# Substitutions in a minibinder against a bacterial dehydrogenase

The target is a bacterial dehydrogenase.

Target sequence: MGLKDFLQSRRDDAELGRGLWRRAHDRFIRGIDRFHQVLERLADTEMIELIVPDANTLADLIPRVRAVAMEAQRIAPSDGMDIPASPEGTFSDLHRALSKAGNAVALCAEALAMARCFGECSVQCHRKITVERRVQSVVEHVENAERLIARARDEKAAQARNENPALQTTSV

Starting binder: MSDEEEIRAARTKEELYAIFNRLASEGKLTPEIKRALQAQFEEVTGLSPMKVRFLLLEMVVRHAKGRPIDLSKFDKPPFRR

Folding the sequences together gives this model.
Amino acid sequence: MGLKDFLQSRRDDAELGRGLWRRAHDRFIRGIDRFHQVLERLADTEMIELIVPDANTLADLIPRVRAVAMEAQRIAPSDGMDIPASPEGTFSDLHRALSKAGNAVALCAEALAMARCFGECSVQCHRKITVERRVQSVVEHVENAERLIARARDEKAAQARNENPALQTTSV
Amino acid sequence: MSDEEEIRAARTKEELYAIFNRLASEGKLTPEIKRALQAQFEEVTGLSPMKVRFLLLEMVVRHAKGRPIDLSKFDKPPFRR
Repeated sequence: MGLKDFLQSRRDDAELGRGLWRRAHDRFIRGIDRFHQVLERLADTEMIELIVPDANTLADLIPRVRAVAMEAQRIAPSDGMDIPASPEGTFSDLHRALSKAGNAVALCAEALAMARCFGECSVQCHRKITVERRVQSVVEHVENAERLIARARDEKAAQARNENPALQTTSV
Repeated sequence: MSDEEEIRAARTKEELYAIFNRLASEGKLTPEIKRALQAQFEEVTGLSPMKVRFLLLEMVVRHAKGRPIDLSKFDKPPFRR
């Protein structure tokens, strides 16, 4: 393990914990790394060029997924396999959304590896269309996770006000 | 000054891209040189390692075809809330 890898692992422990939020984040990252591995091994450089915009879309999701997982770890810490409880089940829904995002990335890598192009590859190629569609699905799952973490934050704030009536007054 | 030292001295994406094009044309994109370019692009742009890896792959493919890359792709996306 190099020095950079050790320092990154310590930061991940501090920011993401070692529980379910960390594992969901790391699964997403591994999926994108797998997508890169498949892409760079393609013999068809025209296809590589066609897919790079999709790859960039996936890479831009990395900081967004990390932000969601960090906030989830902050407001509902996890150190195991159990989903933190909430009255509305919001953390269960959030974990499911993050899991769907990771699964959707795996499907992007599968589509890139398995889909066939017949004839010259172009933007209307079956492989390109399939990958593009599956990348959009990843975006939608990440957007859903972002809505759910915002909802979870609002629910926690409302519960704190209800459990402490003094916090419900804004005047001094 | 070695090629790696020249890479580490570059302070802008434009300087790094010029160095990349020269080294690619000279057939010098060894794994060592690619790692140095990767690290310095990350430092100069603040982009994630994976984003830079995808962009470097695009740069290599485009250079082989005589096509430039749009350097605005190395700009960070604007933050939204």

All structures and binding effects here are computed, not measured, and may be mistaken.

## E58L and K65P

In the starting binder, Glu58 rests against the target's Val52, and Lys65 forms salt bridges with target Glu46 and Glu49. Predicted binding with E58L and K65P worsens sharply. The mutant has no reliable placement on the target. Proline removes a charge and may distort the helix, though its effect cannot be separated from the leucine's.

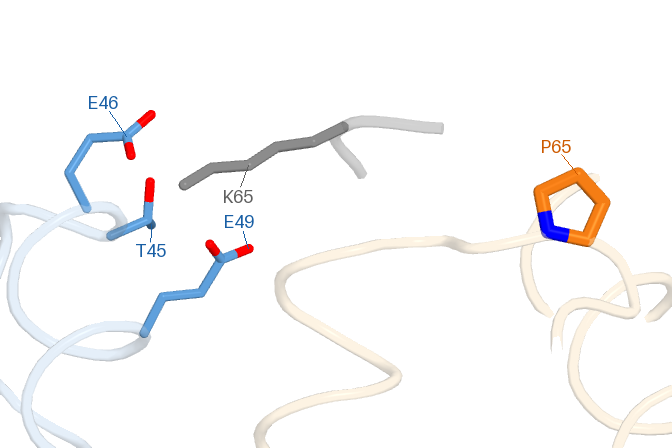
K65P laid onto the earlier pose near target Thr45, Glu46 and Glu49, with the old side chain gray, the new one orange and target residues blue. These views use one predicted model apiece and draw its polar contacts as dashes; a bond that most other predictions lack is treated as absent in the text.

## E58Y and R62G

E58Y replaces the same neighbor of target Val52, while R62G removes an arginine that only grazes target Glu49. The model shows impaired binding relative to the start. No dependable complex emerges. Tyrosine may fit poorly, or glycine may loosen the binding helix.

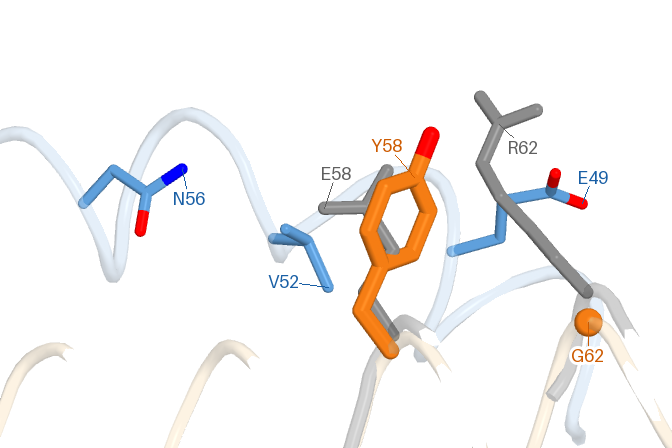
E58Y and R62G with target Glu49, Val52 and Asn56.

## R53L and K65Q

Binder Arg53 pairs with target Asp33 and hydrogen-bonds to target His36, while binder Lys65 pairs with the target's Glu46 and Glu49. Modeling suggests that, with R53L and K65Q, the binder loses much of its affinity. Its position becomes uncertain. Both substitutions remove a positive charge facing acidic residues, but those charges need not matter equally.

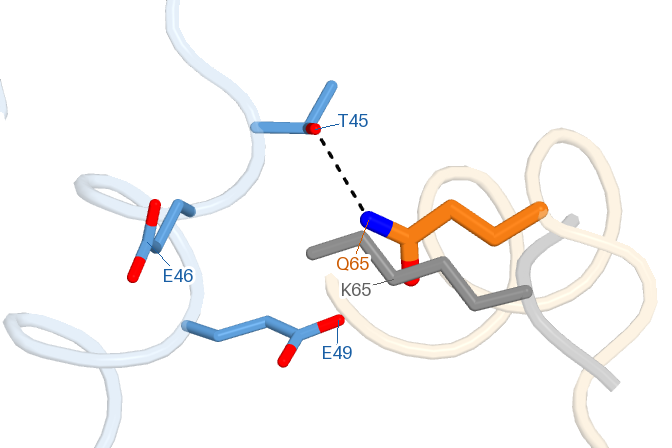
K65Q with target Thr45, Glu46 and Glu49.

## M50I and K51M

Binder Met50 nestles among target Ile32, Asp33, His36 and Ile62. Its neighbor Lys51 lies along target Asn56 and Ala59 and forms a salt bridge with Asp60. Binding with M50I and K51M is predicted to worsen. The contacts cannot be read reliably, but isoleucine's shorter reach and the missing charge are both plausible causes.

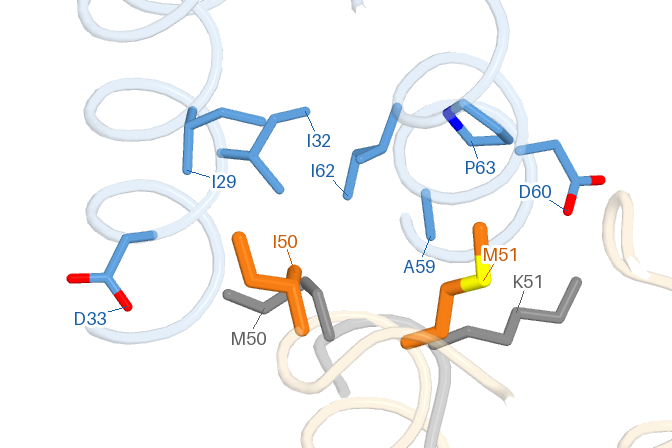
M50I and K51M with target Ile32, Asp33, Asp60 and Ile62.

## F54G, L57E and E58K

Binder Phe54 sits among target Ile32, Phe35, His36, Leu39, Ala55 and Ala59. Binder Leu57 touches target Leu39, Glu40 and Ile48, and Glu58 touches target Val52. The model gives severely impaired binding for F54G, L57E and E58K. It finds no convincing arrangement, probably because the mutant strips a ring from a largely nonpolar patch and puts an acid beside target Glu40.

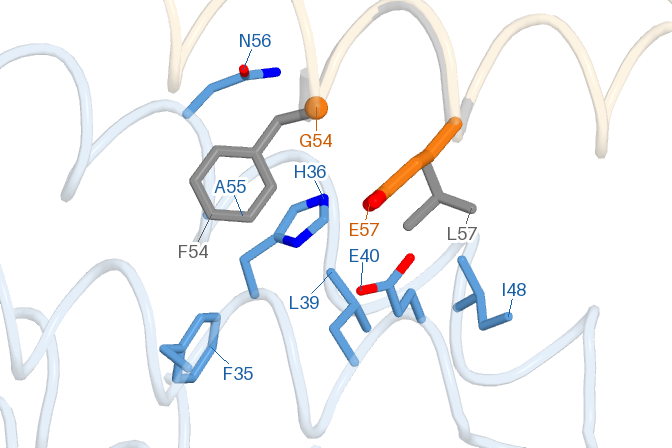
F54G and L57E laid onto the earlier pose near target Phe35, His36, Leu39, Glu40 and Ile48.

## S48V and R53I

Ser48, in a binder loop, has no stable target contact, and Arg53 engages target Asp33 and His36. Modeling suggests that, with S48V and R53I, the binder gains a great deal of affinity. This mutant replaces the start as the best design so far.

Val48 now reaches target Ile62. Ile53 still leans on target His36, without arginine's salt bridge or hydrogen bond. Binder Phe54 loses touch with target Phe35, and Lys65 stops resting against target Glu49 but keeps its salt bridges. Added nonpolar contact may outweigh these losses, though neither substitution can claim the gain alone.

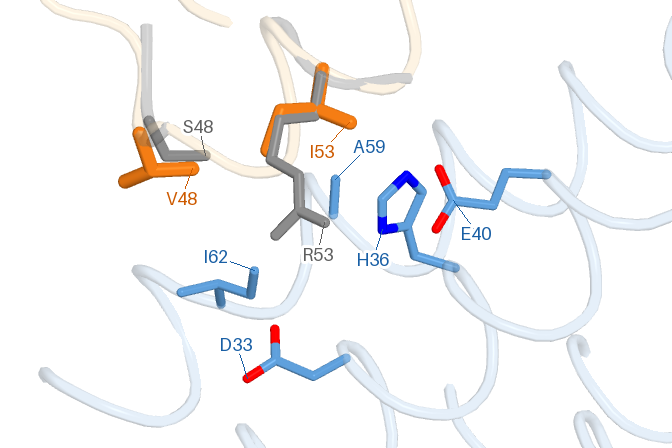
S48V and R53I with target Asp33, His36 and Ile62.

## F54S and L55A

Binder Phe54 still contacts target Ile32, His36, Leu39, Ala55 and Ala59, whereas Leu55 just brushes target Asn56. Predicted binding with F54S and L55A falls far below the best design so far. There is no trustworthy bound structure. The likelier cause is serine, which is too small and polar to fill the ring's place.

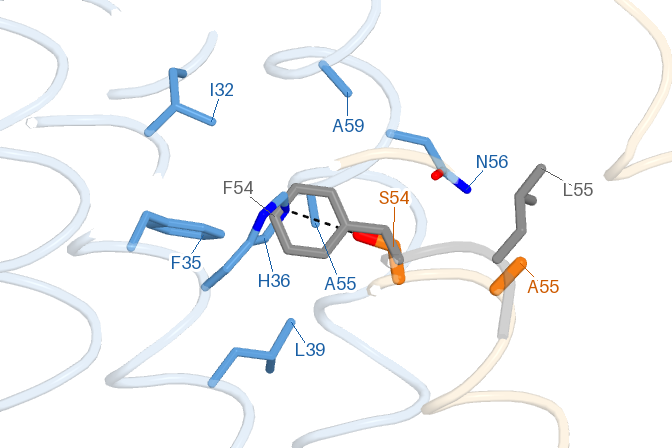
F54S and L55A with target Ile32, His36, Leu39, Asn56 and Ala59.

## M50Q and K65H

Binder Met50 covers the patch around target Ile32 and Ile62, and Lys65 pairs with target Glu46 and Glu49. The computed result for M50Q and K65H is impaired binding. The binder sits differently: Gln50 meets target Ile48, while His65 touches target Ile29 and makes a backbone hydrogen bond with target Gln8. The shift suggests that one or both original residues help set the orientation.

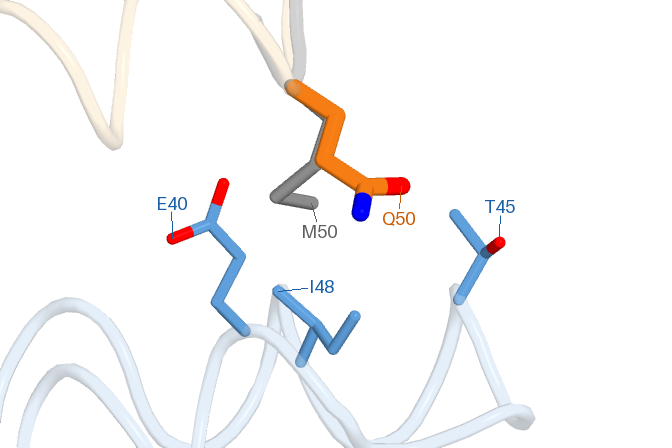
M50Q with target Glu40, Thr45 and Ile48, the old binder laid onto the new pose.

## V48N and M50Y

Binder Val48 and Met50 both touch target Ile62, and the methionine also reaches target Ile32, Asp33 and His36. With V48N and M50Y, the binder gains modeled affinity, and both substitutions carry forward.

Asn48 stays against target Ile62 and adds a hydrogen bond to the backbone of target Ala59. Tyr50 keeps methionine's neighbors and hydrogen-bonds to target Asp33. The likely benefit is that polar bonds are added without sacrificing packing.

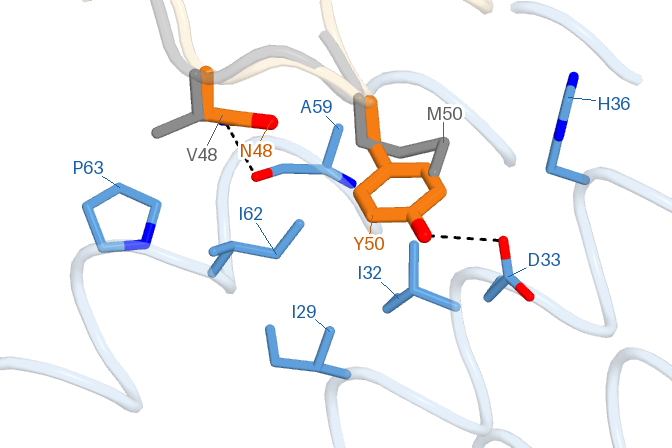
V48N and M50Y with target Ile32, Asp33, His36, Ala59 and Ile62.

## K51R and L55P

Binder Lys51 contacts target Asn56, Ala59 and Asp60, while Leu55 hardly reaches target Asn56. Predicted binding with K51R and L55P worsens greatly. The mutant has no clear placement, so contacts offer no explanation. Arginine keeps the charge, and although proline can strain a helix, that cost depends on its surroundings.

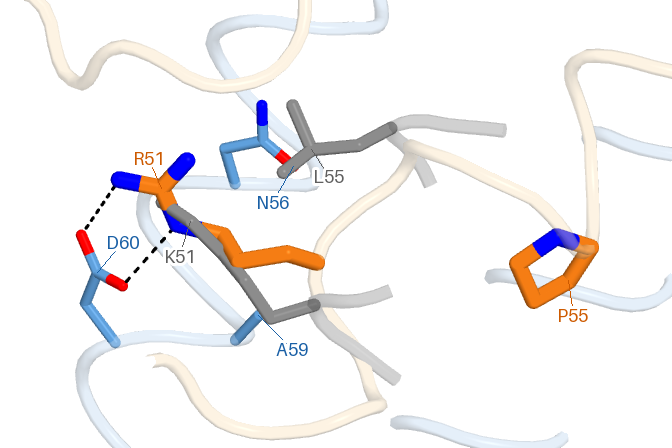
K51R and L55P with target Asn56, Ala59 and Asp60.

## N48Y and L55F

Binder Asn48 bonds to the backbone of target Ala59 and touches target Ile62, and Leu55 skims target Asn56. The model reports impaired binding for N48Y and L55F. Tyr48 makes no lasting contact, and Phe55 engages the target no more than leucine does. Losing the loop's hold probably explains the decline.

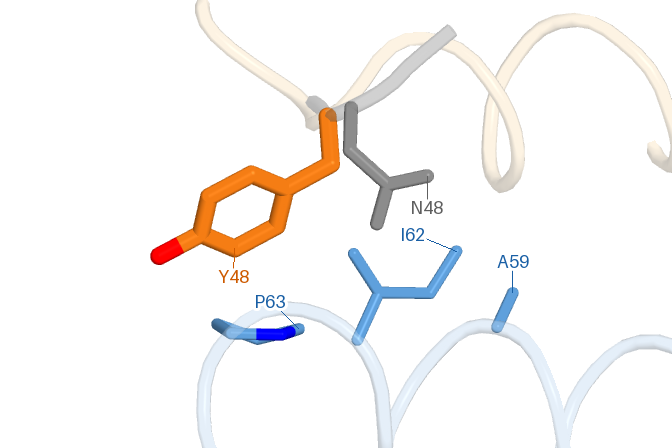
N48Y with target Ala59, Ile62 and Pro63.

## Y50N and R67K

Binder Tyr50 lies against target Ile32, Asp33, His36 and Ile62, and loop residue Arg67 forms a salt bridge with target Glu49. Modeling suggests a large loss of affinity with Y50N and R67K.

Lys67 preserves the salt bridge. Asn50 still hydrogen-bonds to target Asp33 but loses the packing against Asp33 and His36. This hints that the hydrogen bond is insufficient without a large side chain behind it.

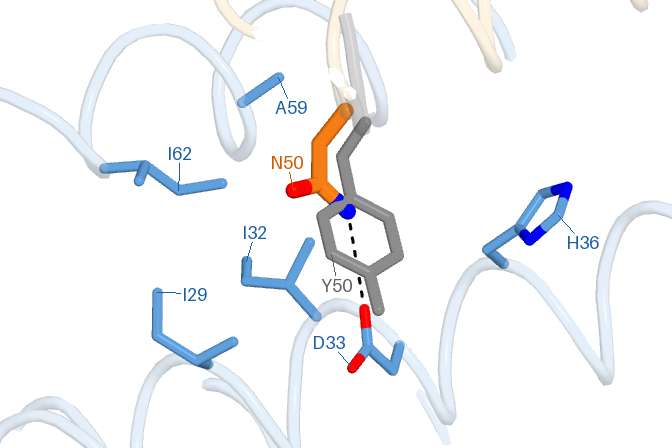
Y50N with target Ile32, Asp33, His36 and Ile62.

## K51S, K65H and R81Q

Binder Lys51 pairs with target Asp60, Lys65 pairs with target Glu46 and Glu49, and the terminal Arg81 sits near the similarly charged target Arg64. Binding with K51S, K65H and R81Q is expected to be far weaker. No credible complex results. Any repulsion relieved at the tail seems too little to offset removing both lysines.

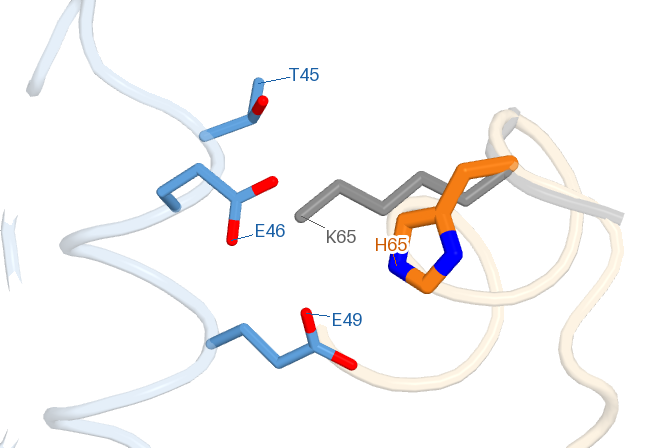
K65H laid onto the earlier pose near target Thr45, Glu46 and Glu49.

## L55V and R67E

Binder Leu55 grazes target Asn56, and Arg67 pairs with target Glu49. The model indicates impaired binding for L55V and R67E.

Val55 remains peripheral, while Glu67 puts a negative charge beside target Glu49. Binder Lys65 loses its bridge to target Glu46, Phe54 loses target Ile32, and Arg80 approaches target Arg64. Repulsion from the acidic patch is the most plausible cause.

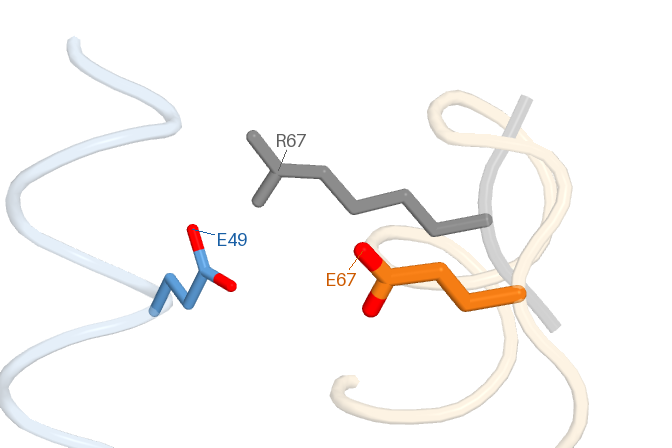
R67E with target Glu49.

## A39E, K51R and I69G

Binder Ala39, in the third helix, and Ile69, in a loop, make no consistent target contact. Lys51 touches target Asn56 and Ala59 and pairs with Asp60. Modeling suggests that, with A39E, K51R and I69G, the binder gains affinity, making this the best design so far.

Arg51 keeps target Asn56 and Asp60 but leaves Ala59, Glu39 just reaches target Lys4, and Gly69 stays out of contact. Binder Tyr50 trades target His36 for Ile29, while binder Arg62 settles against target Glu49 and binder Glu58 brings its like charge near that same residue. These mixed changes do not clearly explain the gain.

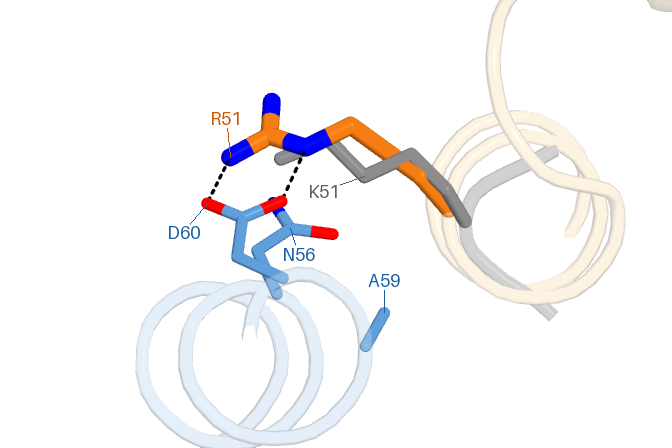
K51R with target Asn56, Ala59 and Asp60.

## F54H and E58P

Binder Phe54 fills the patch formed by target Ile32, Phe35, His36, Leu39, Ala55 and Ala59. Glu58 touches target Val52, close to target Glu49. Predicted binding with F54H and E58P drops steeply.

His54 hydrogen-bonds to the backbone of target Ala55 but retains only His36 and Ala55 from that patch. Pro58 still touches target Val52, while binder Tyr50, Val61 and Lys65 lose contacts. A smaller, polar ring probably suits this site poorly, and proline may also disturb the helix.

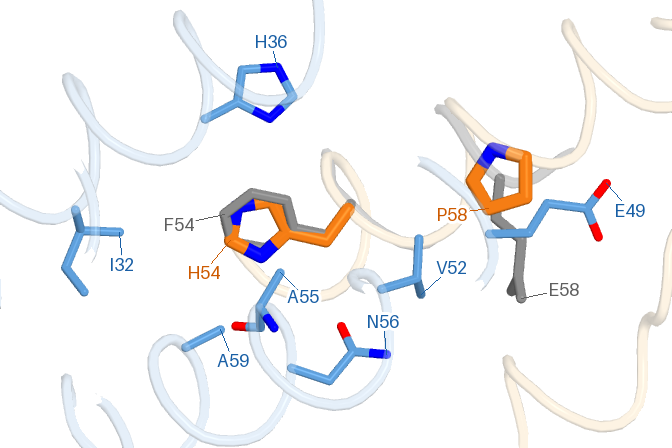
F54H and E58P with target Ile32, His36, Val52 and Ala55.

## Q38I, L55P and R67K

Binder Gln38 has no regular target contact, Leu55 brushes target Asn56, and Arg67 now bridges to target Glu46 and Glu49. The model shows improved binding for Q38I, L55P and R67K, and all three are kept.

Pro55 sits snugly against target Asn56, Ile38 remains unengaged, and Lys67 only skims target Glu49. Binder Tyr50 swaps target Ile29 for His36, Arg51 regains target Ala59, and Lys65 loses a hydrogen bond to the backbone of target Thr45. A closer fit around the proline may help. Yet Arg51 with Pro55 fares badly in the earlier K51R and L55P mutant, so the surrounding sequence apparently matters.

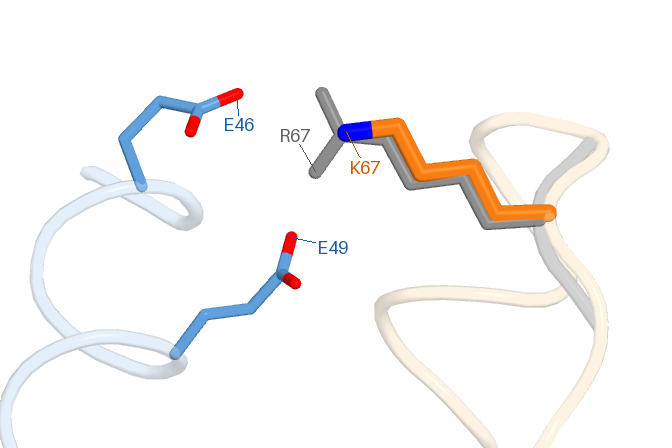
R67K with target Glu46 and Glu49.

## R51K and F54S

Binder Arg51 contacts target Asn56, Ala59 and Asp60, and Phe54 occupies the nonpolar patch around target Leu39. With R51K and F54S, modeled affinity falls heavily. The binder cannot be placed with any certainty. Since lysine serves at position 51 in earlier designs, losing the ring is the likelier cause.

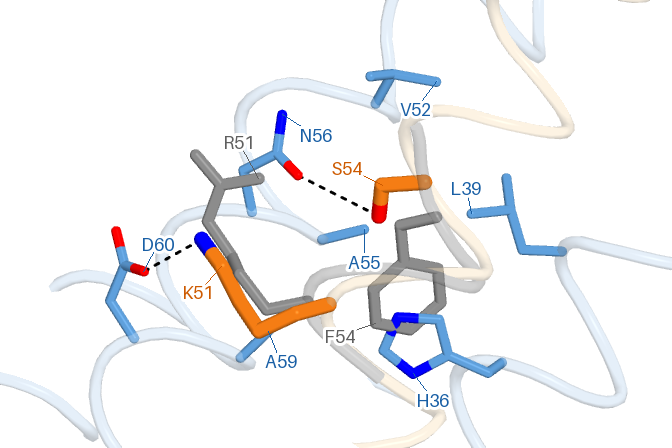
R51K and F54S with target His36, Leu39, Ala55, Asn56 and Asp60.

## The final design and what the predictions favor

The best design overall is the Q38I, L55P and R67K mutant, predicted to bind far better than the start. Relative to the start, it also carries A39E, S48N, M50Y, K51R, R53I and I69G.

Final binder: MSDEEEIRAARTKEELYAIFNRLASEGKLTPEIKRALIEQFEEVTGLNPYRVIFPLLEMVVRHAKGKPGDLSKFDKPPFRR

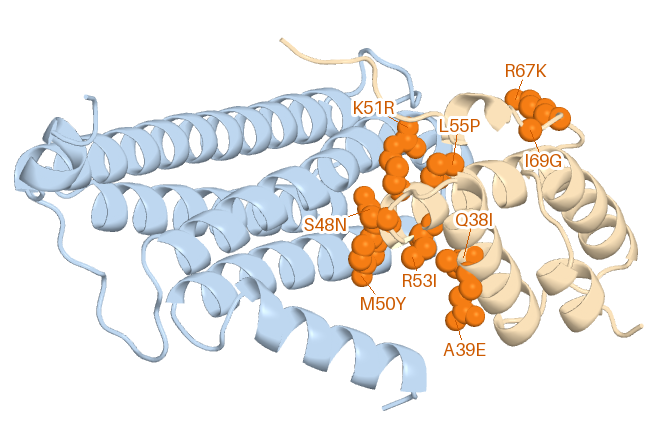
The final complex, with the target pale blue, the binder pale orange and side chains that differ from the start as orange spheres.

The predictions favor a binder whose fourth helix lays large, mostly nonpolar side chains against the target's helices. Binder Phe54 appears central, since every mutant replacing it fares much worse, although none changes it alone. Position 50 favors a bulky residue such as tyrosine, which packs broadly and bonds to target Asp33. Binder Ile53, Leu57 and Val61 extend the nonpolar face, and loop position 48 suits a compact residue that reaches target Ile62, with asparagine adding a hydrogen bond to the target's backbone.

Around this core, the predictions favor positive charge: lysine or arginine at binder position 51 for target Asp60, and Lys65, supported by Arg62, for the target's Glu46 and Glu49 patch. The salt bridges from binder positions 53 and 67 appear dispensable.

They argue against shrinking binder positions 50 or 54, removing the charge at 51 or 65, and placing tyrosine at 48 or an acid at 57 or 67. Proline at 58 or 65 appears only in mutants with much weaker predicted binding, while at 55 its effect seems to depend on context. Every mutant combines substitutions, so these preferences remain inferences.